Edits to a two-helix minibinder against an iron-molybdenum cofactor biosynthesis domain

The starting design was a 64-residue minibinder that laid two helices against a dinitrogenase iron-molybdenum cofactor biosynthesis domain-containing protein from unclassified Syntrophaceae. Every structure and binding outcome here came from computation, with no experimental measurement behind it.

Target sequence: MRRIAVCQLAGRIAPLYDTTPEFVVFSIDDKGRVLERWTLNVGSMTSAEQTAMLGQLGVELVICGGAKQECQCHLREHNIRFIDNVIGNVEDAVARCLEGNLRSGEVIN

Starting binder sequence: SEEEEEEEEELLELLELIVEKEIKDYYEEMGKENDPNYIKFKNLFIEEAKFIIKILKEEIKKKQ

Modelled complex:
């Protein structure tokens, strides 16, 4: 089982990683099927705290909007990969990610 | 109430300005402010933030 977290604001990918109010966490099986989908509220946390929590949850990949260098360093310290500068709906981004078709800087309509 | 709805909309409008400034500052901190492709992405992100605020305003009106 693998976990992916997506920064979310109003069903869209939050524009900034460090100010995202929540993550949607997806648990994925070996065949790319979504086993679990739930929301993690992080609005009261620093970016270091939210990244540490994702690490404790076993998140291996973050899909986000802008992530400044300090935030990228936090993700790397916890061995969390990231796809940044994504614009679009959370569900559409995850679908593309599971198909292997999501890249940093992608605008999803 | 109508007063509560107006206050929420005013707060969302203020939030829109704050988020726009944060996005601008964010792209300047990346040190790529002179790259035409980054300027394009910055503007797209500002428009996305405005779109999200519009969605939130509509959700508030639906609850009323």
């Amino acid at each position: 089982m693998r976990r992916i977290a997506v920064c979310q604001l109003a069903g869209r990918i939050a524009p900034l990683y460090d100010t995202t109010p929540e993550f949607v966490v997806f648990s994925i099986d070996d065949k790319g099927r979504v086993l679990e989908r739930w929301t993690l509220n992080v609005g009261s946390m620093t970016s270091a705290e939210q990244t540490a929590m994702l690490g404790q949850l076993g998140v291996e990949l973050v899909i986000c909007g802008g992530a400044k260098q300090e935030c990228q360093c936090h993700l790397r310290e916890h061995n969390i990969r990231f796809i940044d500068n994504v614009i679009g709906n959370v569900e559409d981004a995850v679908a593309r990610c599971l198909e292997g078709n999501l890249r940093s800087g992608e605008v999803i309509n | 109430s109508e007063e509560e709805e107006e206050e929420e909309e005013e707060l969302l409008e203020l939030l829109e300005l704050i988020v726009e400034k944060e996005i601008k500052d964010y792209y300047e901190e990346m040190g790529k402010e002179n790259d035409p492709n980054y300027i394009k992405f910055k503007n797209l992100f500002i428009e996305e933030a405005k779109f999200i605020i519009k969605i939130l305003k509509e959700e508030i009106k639906k609850k009323q």

The binder sat mostly on target loops. On helix 1, E22 and I23 rested against target L16, and Y27 hydrogen-bonded to target N85. Y26 lay along target G66, A67 and K68, with a hydrogen bond to the A67 backbone. On helix 2, F41 met target G105, and F45 covered target P15, G65, N85 and I87. E48 lay against target I87 and formed a salt bridge with target R12, which F51, I52 and I55 also contacted. I52 reached target L9 and P15 as well, and L56 met target A10.

All edits were to the binder, and each design was compared with its parent, the best design up to that point.

1. L44F was predicted to bind worse than its parent, the starting design. L44, on helix 2, had only grazed target I87 and V107. The phenylalanine variant could not be docked with confidence, so its contacts were unknown. A rigid ring may have needed more room than this edge of the interface offered. The edit was dropped.

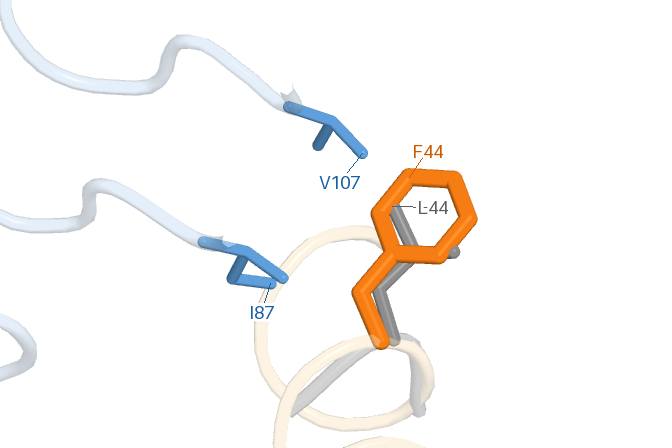
L44F beside target I87 and V107, with the old side chain in gray, the new one in orange and target residues in blue. Each close-up shows one of several predicted models, with close polar atoms joined by dashes; some don't hold up in repeat predictions, and the text doesn't count them.

2. I52F was predicted to be harmful. The helix 2 isoleucine had nestled among target L9, R12 and P15, whereas the variant gave no reliable bound arrangement. A compact, branched side chain plausibly fitted that largely nonpolar spot better than a broad ring. I52 stayed.

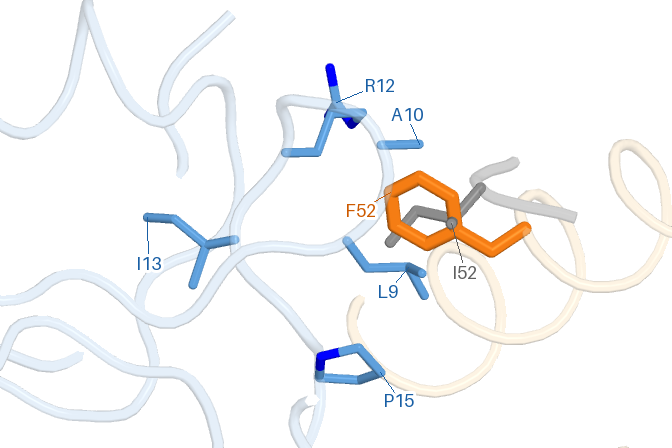
I52F with target L9, A10, R12, I13 and P15.

3. With Y27F, the binder was predicted to bind more tightly. Removing the hydroxyl from this helix 1 residue ended its hydrogen bond to target N85, and F27 made no lasting target contact. Meanwhile, binder F45 gained packing against target G66. The hydroxyl's bond may not have repaid the cost of shedding water, though the contacts did not establish this. This design became the parent.

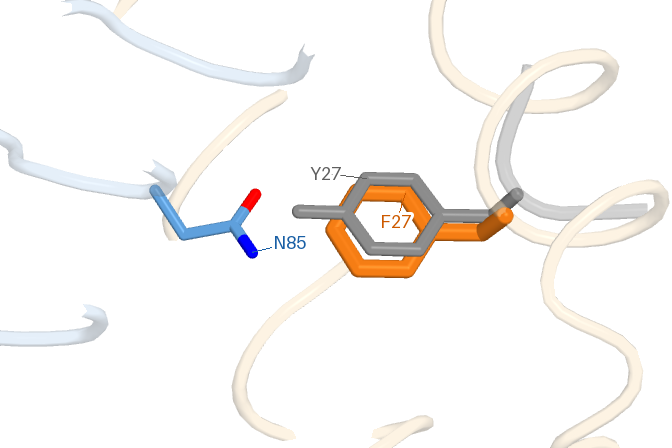
Y27F next to target N85.

4. F51L was predicted to be helpful. Both side chains lay against target R12 from helix 2. Binder E48 picked up packing on that arginine, while F45 lost its contact with target G66. Leucine evidently sufficed to cover the arginine's hydrocarbon stem and may have let E48 settle closer. The edit was carried forward.

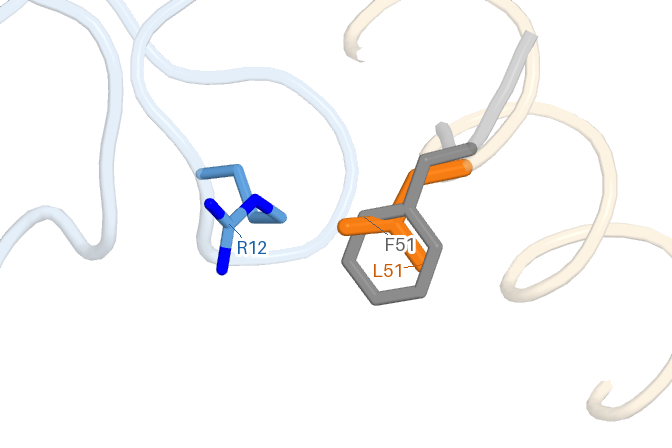
F51L next to target R12.

5. The pair E9I/F41M was predicted to bind better. Position 9, on helix 1, had no steady target contact in either form. On helix 2, the parent's F41 had met target N85, G105 and V107, while M41 met only G105. A flexible methionine might adapt more easily to these loops, but the reduced contact did not explain the gain, and neither edit was tested alone. Both were kept.

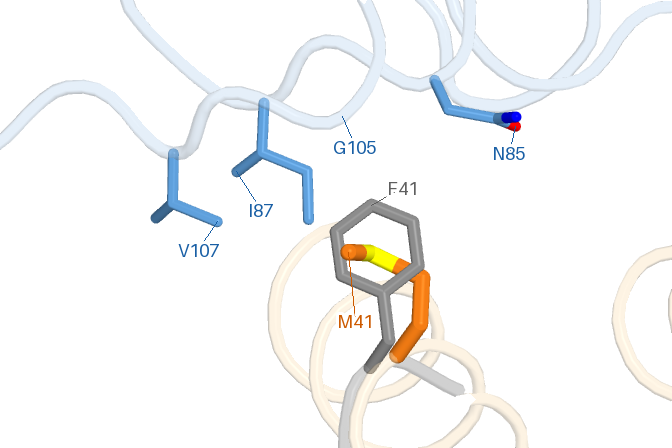
F41M with target N85, I87, G105 and V107.

6. V19L/E48D was also predicted to bind more tightly. On helix 1, position 19 traded a glancing contact with target P15 for one with target L9, and binder I23 lost its packing on target L16. On helix 2, D48 preserved the salt bridge to target R12 and the packing on R12 and I87. A shorter acid might hold that bridge with less loss of freedom, but the credit could not be divided between the edits. Both entered the parent.

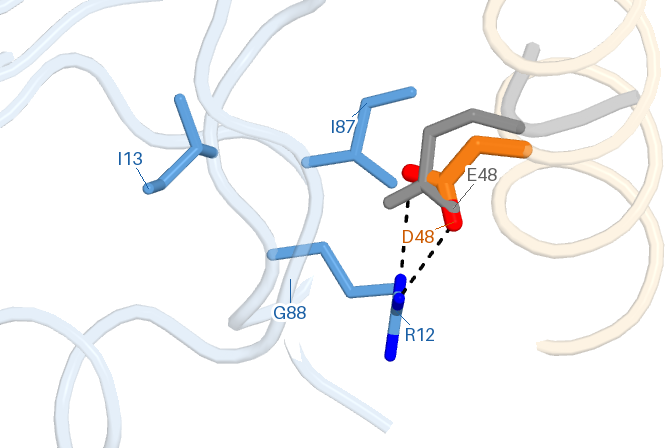
E48D with target R12, I13, I87 and G88.

7. E22Q was predicted to be harmless, with no real gain. In the parent, this helix 1 glutamate only brushed target L16 and T19. The neutral amide packed against T19 and hydrogen-bonded to it, perhaps merely replacing a bond to water. The parent was retained.

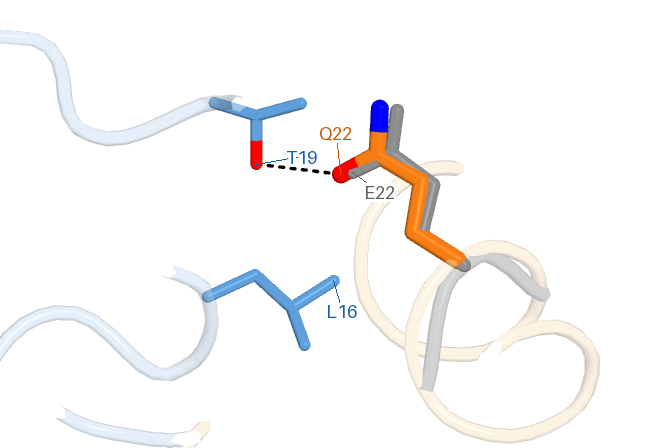
E22Q with target L16 and T19.

8. E29L left predicted binding about the same. Glutamate and leucine both leaned on target K68 from helix 1. Lysine has a long hydrocarbon stem, so packing against it may have mattered more here than an opposite charge. The edit was not adopted.

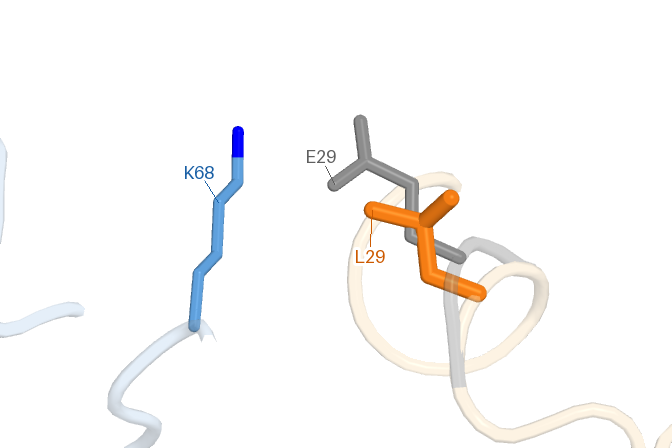
E29L next to target K68.

9. Y26R/E29D was predicted to bind more weakly. In the parent, Y26 covered target L16, G66, A67 and K68 and hydrogen-bonded to target N85. R26 only skimmed the first four and lost the bond, while the shorter D29 no longer held K68. Binder E22 gained packing on target L16, and I23 lost it on target P15. Helix 1 had apparently loosened its hold on the K68 loop, though either edit could have been responsible. Both were discarded.

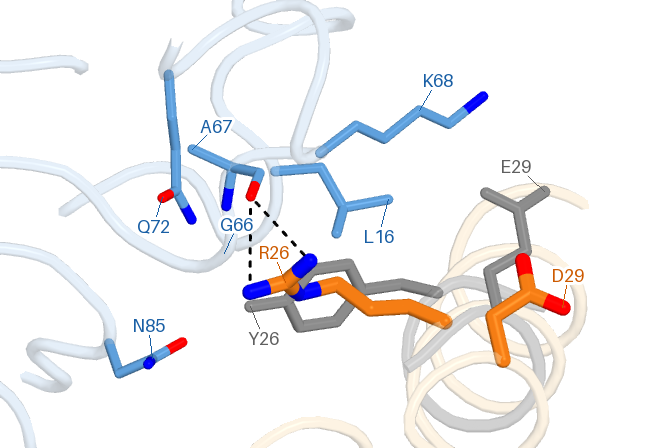
Y26R/E29D with target L16, G66, A67, K68, Q72 and N85.

10. I23W was predicted to bind far worse. Isoleucine had rested on target P15 from helix 1, and tryptophan reached both P15 and target G66. Binder E29 also gained a hydrogen bond to the backbone of target Q69, and F45 gained packing on target V86. These added contacts did not account for so large a loss, but the bulky indole may have forced the helices into a poorer seating. I23 stayed.

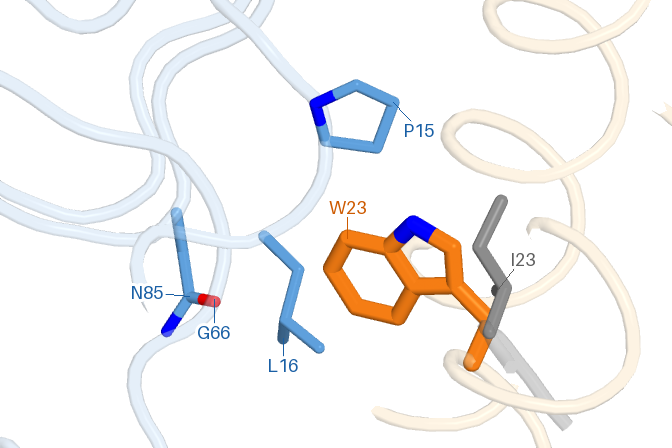
I23W with target P15, L16, G66 and N85.

11. For N37D, the prediction was essentially no change in binding. Neither the amide nor the acid at this helix 2 position made steady contact with the target, so the added charge presumably faced solvent. The parent stood.

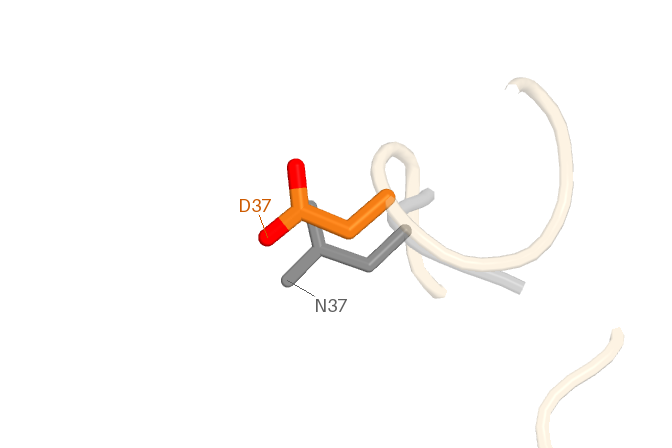
N37D, with no target residue close enough to be drawn.

12. A49E/L56I was predicted to be neutral. On helix 2, E49 grazed target P15 just as alanine had, and I56 kept leucine's packing on target A10. Preserved contacts and a swap between similar hydrophobic residues were consistent with that result. Neither edit was kept.

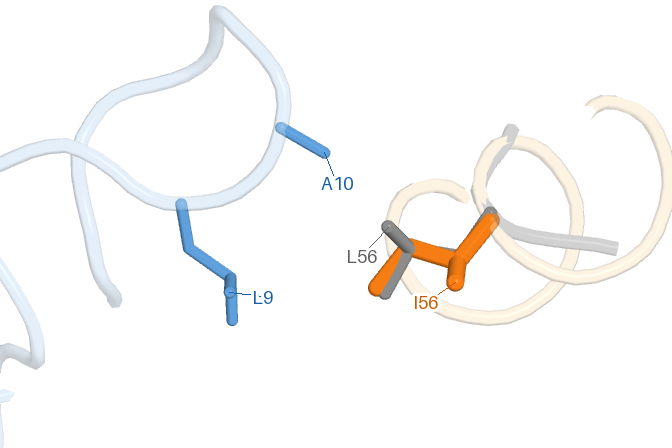
L56I with target L9 and A10.

13. Y26R/E29K was predicted to be harmful. Here R26 kept the hydrogen bond to target N85 and the packing on G66, but gave up target L16, A67 and K68. K29 lost contact with K68 too. Again, binder E22 gained target L16 and I23 lost target P15. Positive charges near K68 could have been unfavorable, and the two Y26R designs together suggested that the flat ring was valuable, although neither isolated it. The parent was unchanged.

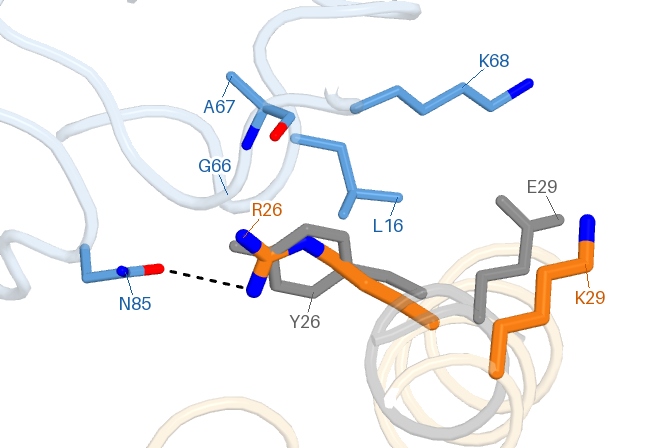
Y26R/E29K with target L16, G66, A67, K68 and N85.

14. E22Q/L51F was predicted to bind about as well as the parent. Q22 only brushed target L16 and T19, without the hydrogen bond seen in design 7, and the restored F51 lay against target R12 as leucine had. Since E22Q alone had been neutral, leucine's earlier advantage seemed to depend on its surroundings. These edits were set aside.

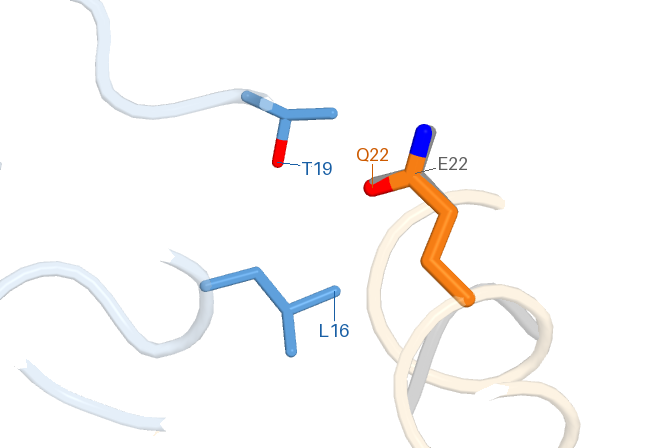
E22Q with target L16 and T19.

15. L11K/F45H/A49I was predicted to bind better. Position 11, on helix 1, stayed clear of the target. On helix 2, H45 kept phenylalanine's packing on target N85 and I87, gave up P15 and G65, and added a hydrogen bond to N85. I49 pressed against target P15, which alanine had scarcely reached.

Helix 1 contacts shifted too. E22 gained packing on target L16 and a salt bridge to target K68, while I23 lost target P15. Y26 left L16 and moved its hydrogen bond from target N85 to D84. A polar ring by the asparagine and a hydrophobic residue on the proline may have complemented each other, but no edit was isolated. All three were carried forward.

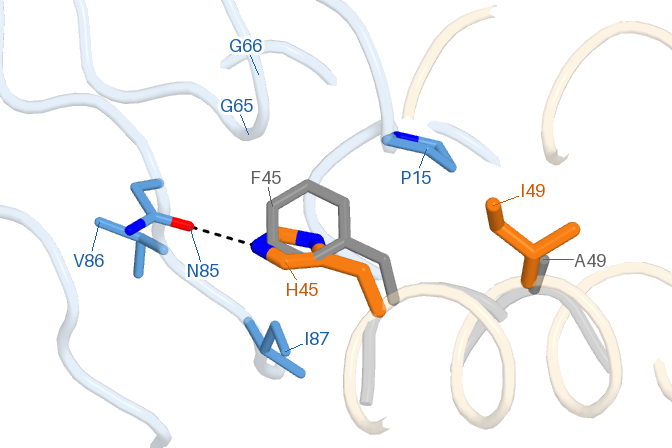
F45H/A49I with target P15, G65, G66, N85, V86 and I87.

16. M30K was predicted to bind more weakly. Neither residue at this helix 1 position held a target contact, so the effect appeared indirect. Binder L19 and I23 gained target P15, and Y26 regained target L16. However, E22 lost its salt bridge to target K68, Y26 its bond to target D84, and F27 the packing it had acquired on target N85. Methionine may have helped support the parent's helix arrangement, and it was retained.

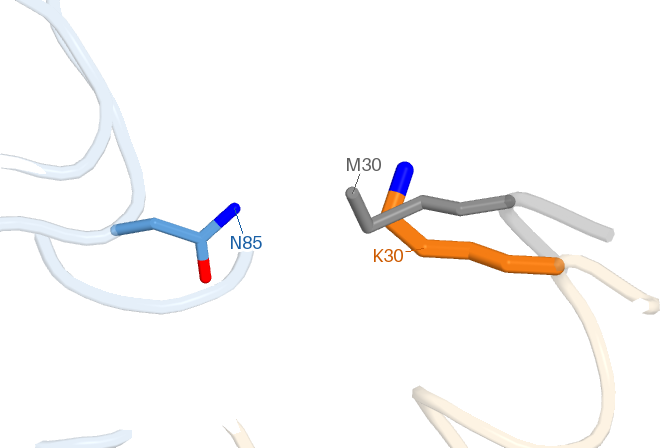
M30K near target N85.

17. E22Q/K63R was predicted to bind worse. Q22 still lay on target L16 but could not form the salt bridge to K68, and position 63, at the end of helix 2, remained off the target. Binder Y26 lost target G66, A67 and D84, while binder L15 and I18 gained target P21 and T19, respectively. E22Q had been harmless when there was no bridge to lose, making it the likelier cause, although K63R could not be excluded. Both edits were dropped.

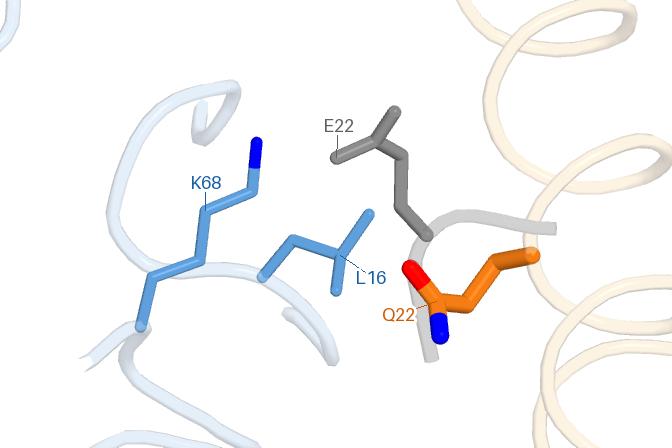
E22Q with target L16 and K68.

Design 15 was the best overall. It had a confidently modelled interface and was predicted to bind far better than the start, carrying E9I/L11K/V19L/Y27F/F41M/F45H/E48D/A49I/F51L.

Final binder sequence: SEEEEEEEIEKLELLELILEKEIKDYFEEMGKENDPNYIKMKNLHIEDIKLIIKILKEEIKKKQ

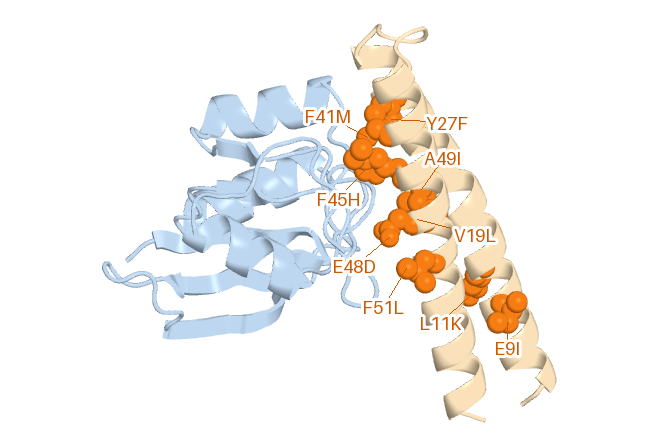
The final complex, with the target in pale blue, the binder in pale orange and side chains that differ from the start as orange spheres.

On helix 2, the predictions favored an acid at position 48 to pair with target R12, and aliphatic residues at 49, 51, 52, 55 and 56 to cover target L9, A10, R12 and P15. Phenylalanine was tolerated at 51. Around target N85 and I87, they favored a hydrogen-bonding histidine at 45 and methionine at 41, which also reached target G105 and V107. Support for D48, I49, H45 and M41 came only from combined edits.

On helix 1, they favored tyrosine at 26, lying over target G66 to K68 and bonding to D84, with isoleucine at 23 on target L16, phenylalanine at 27 on target N85 and methionine at 30. Acids at 22 and 25 paired with target K68, while position 29 accepted glutamate or leucine to pack against it.

The predictions argued against large rings at 44, 52 and especially 23, against lysine at 30, and against arginine at 26 combined with aspartate or lysine at 29. They also favored keeping the charge at 22 once it had a partner. Additional contacts alone did not reliably improve predicted binding.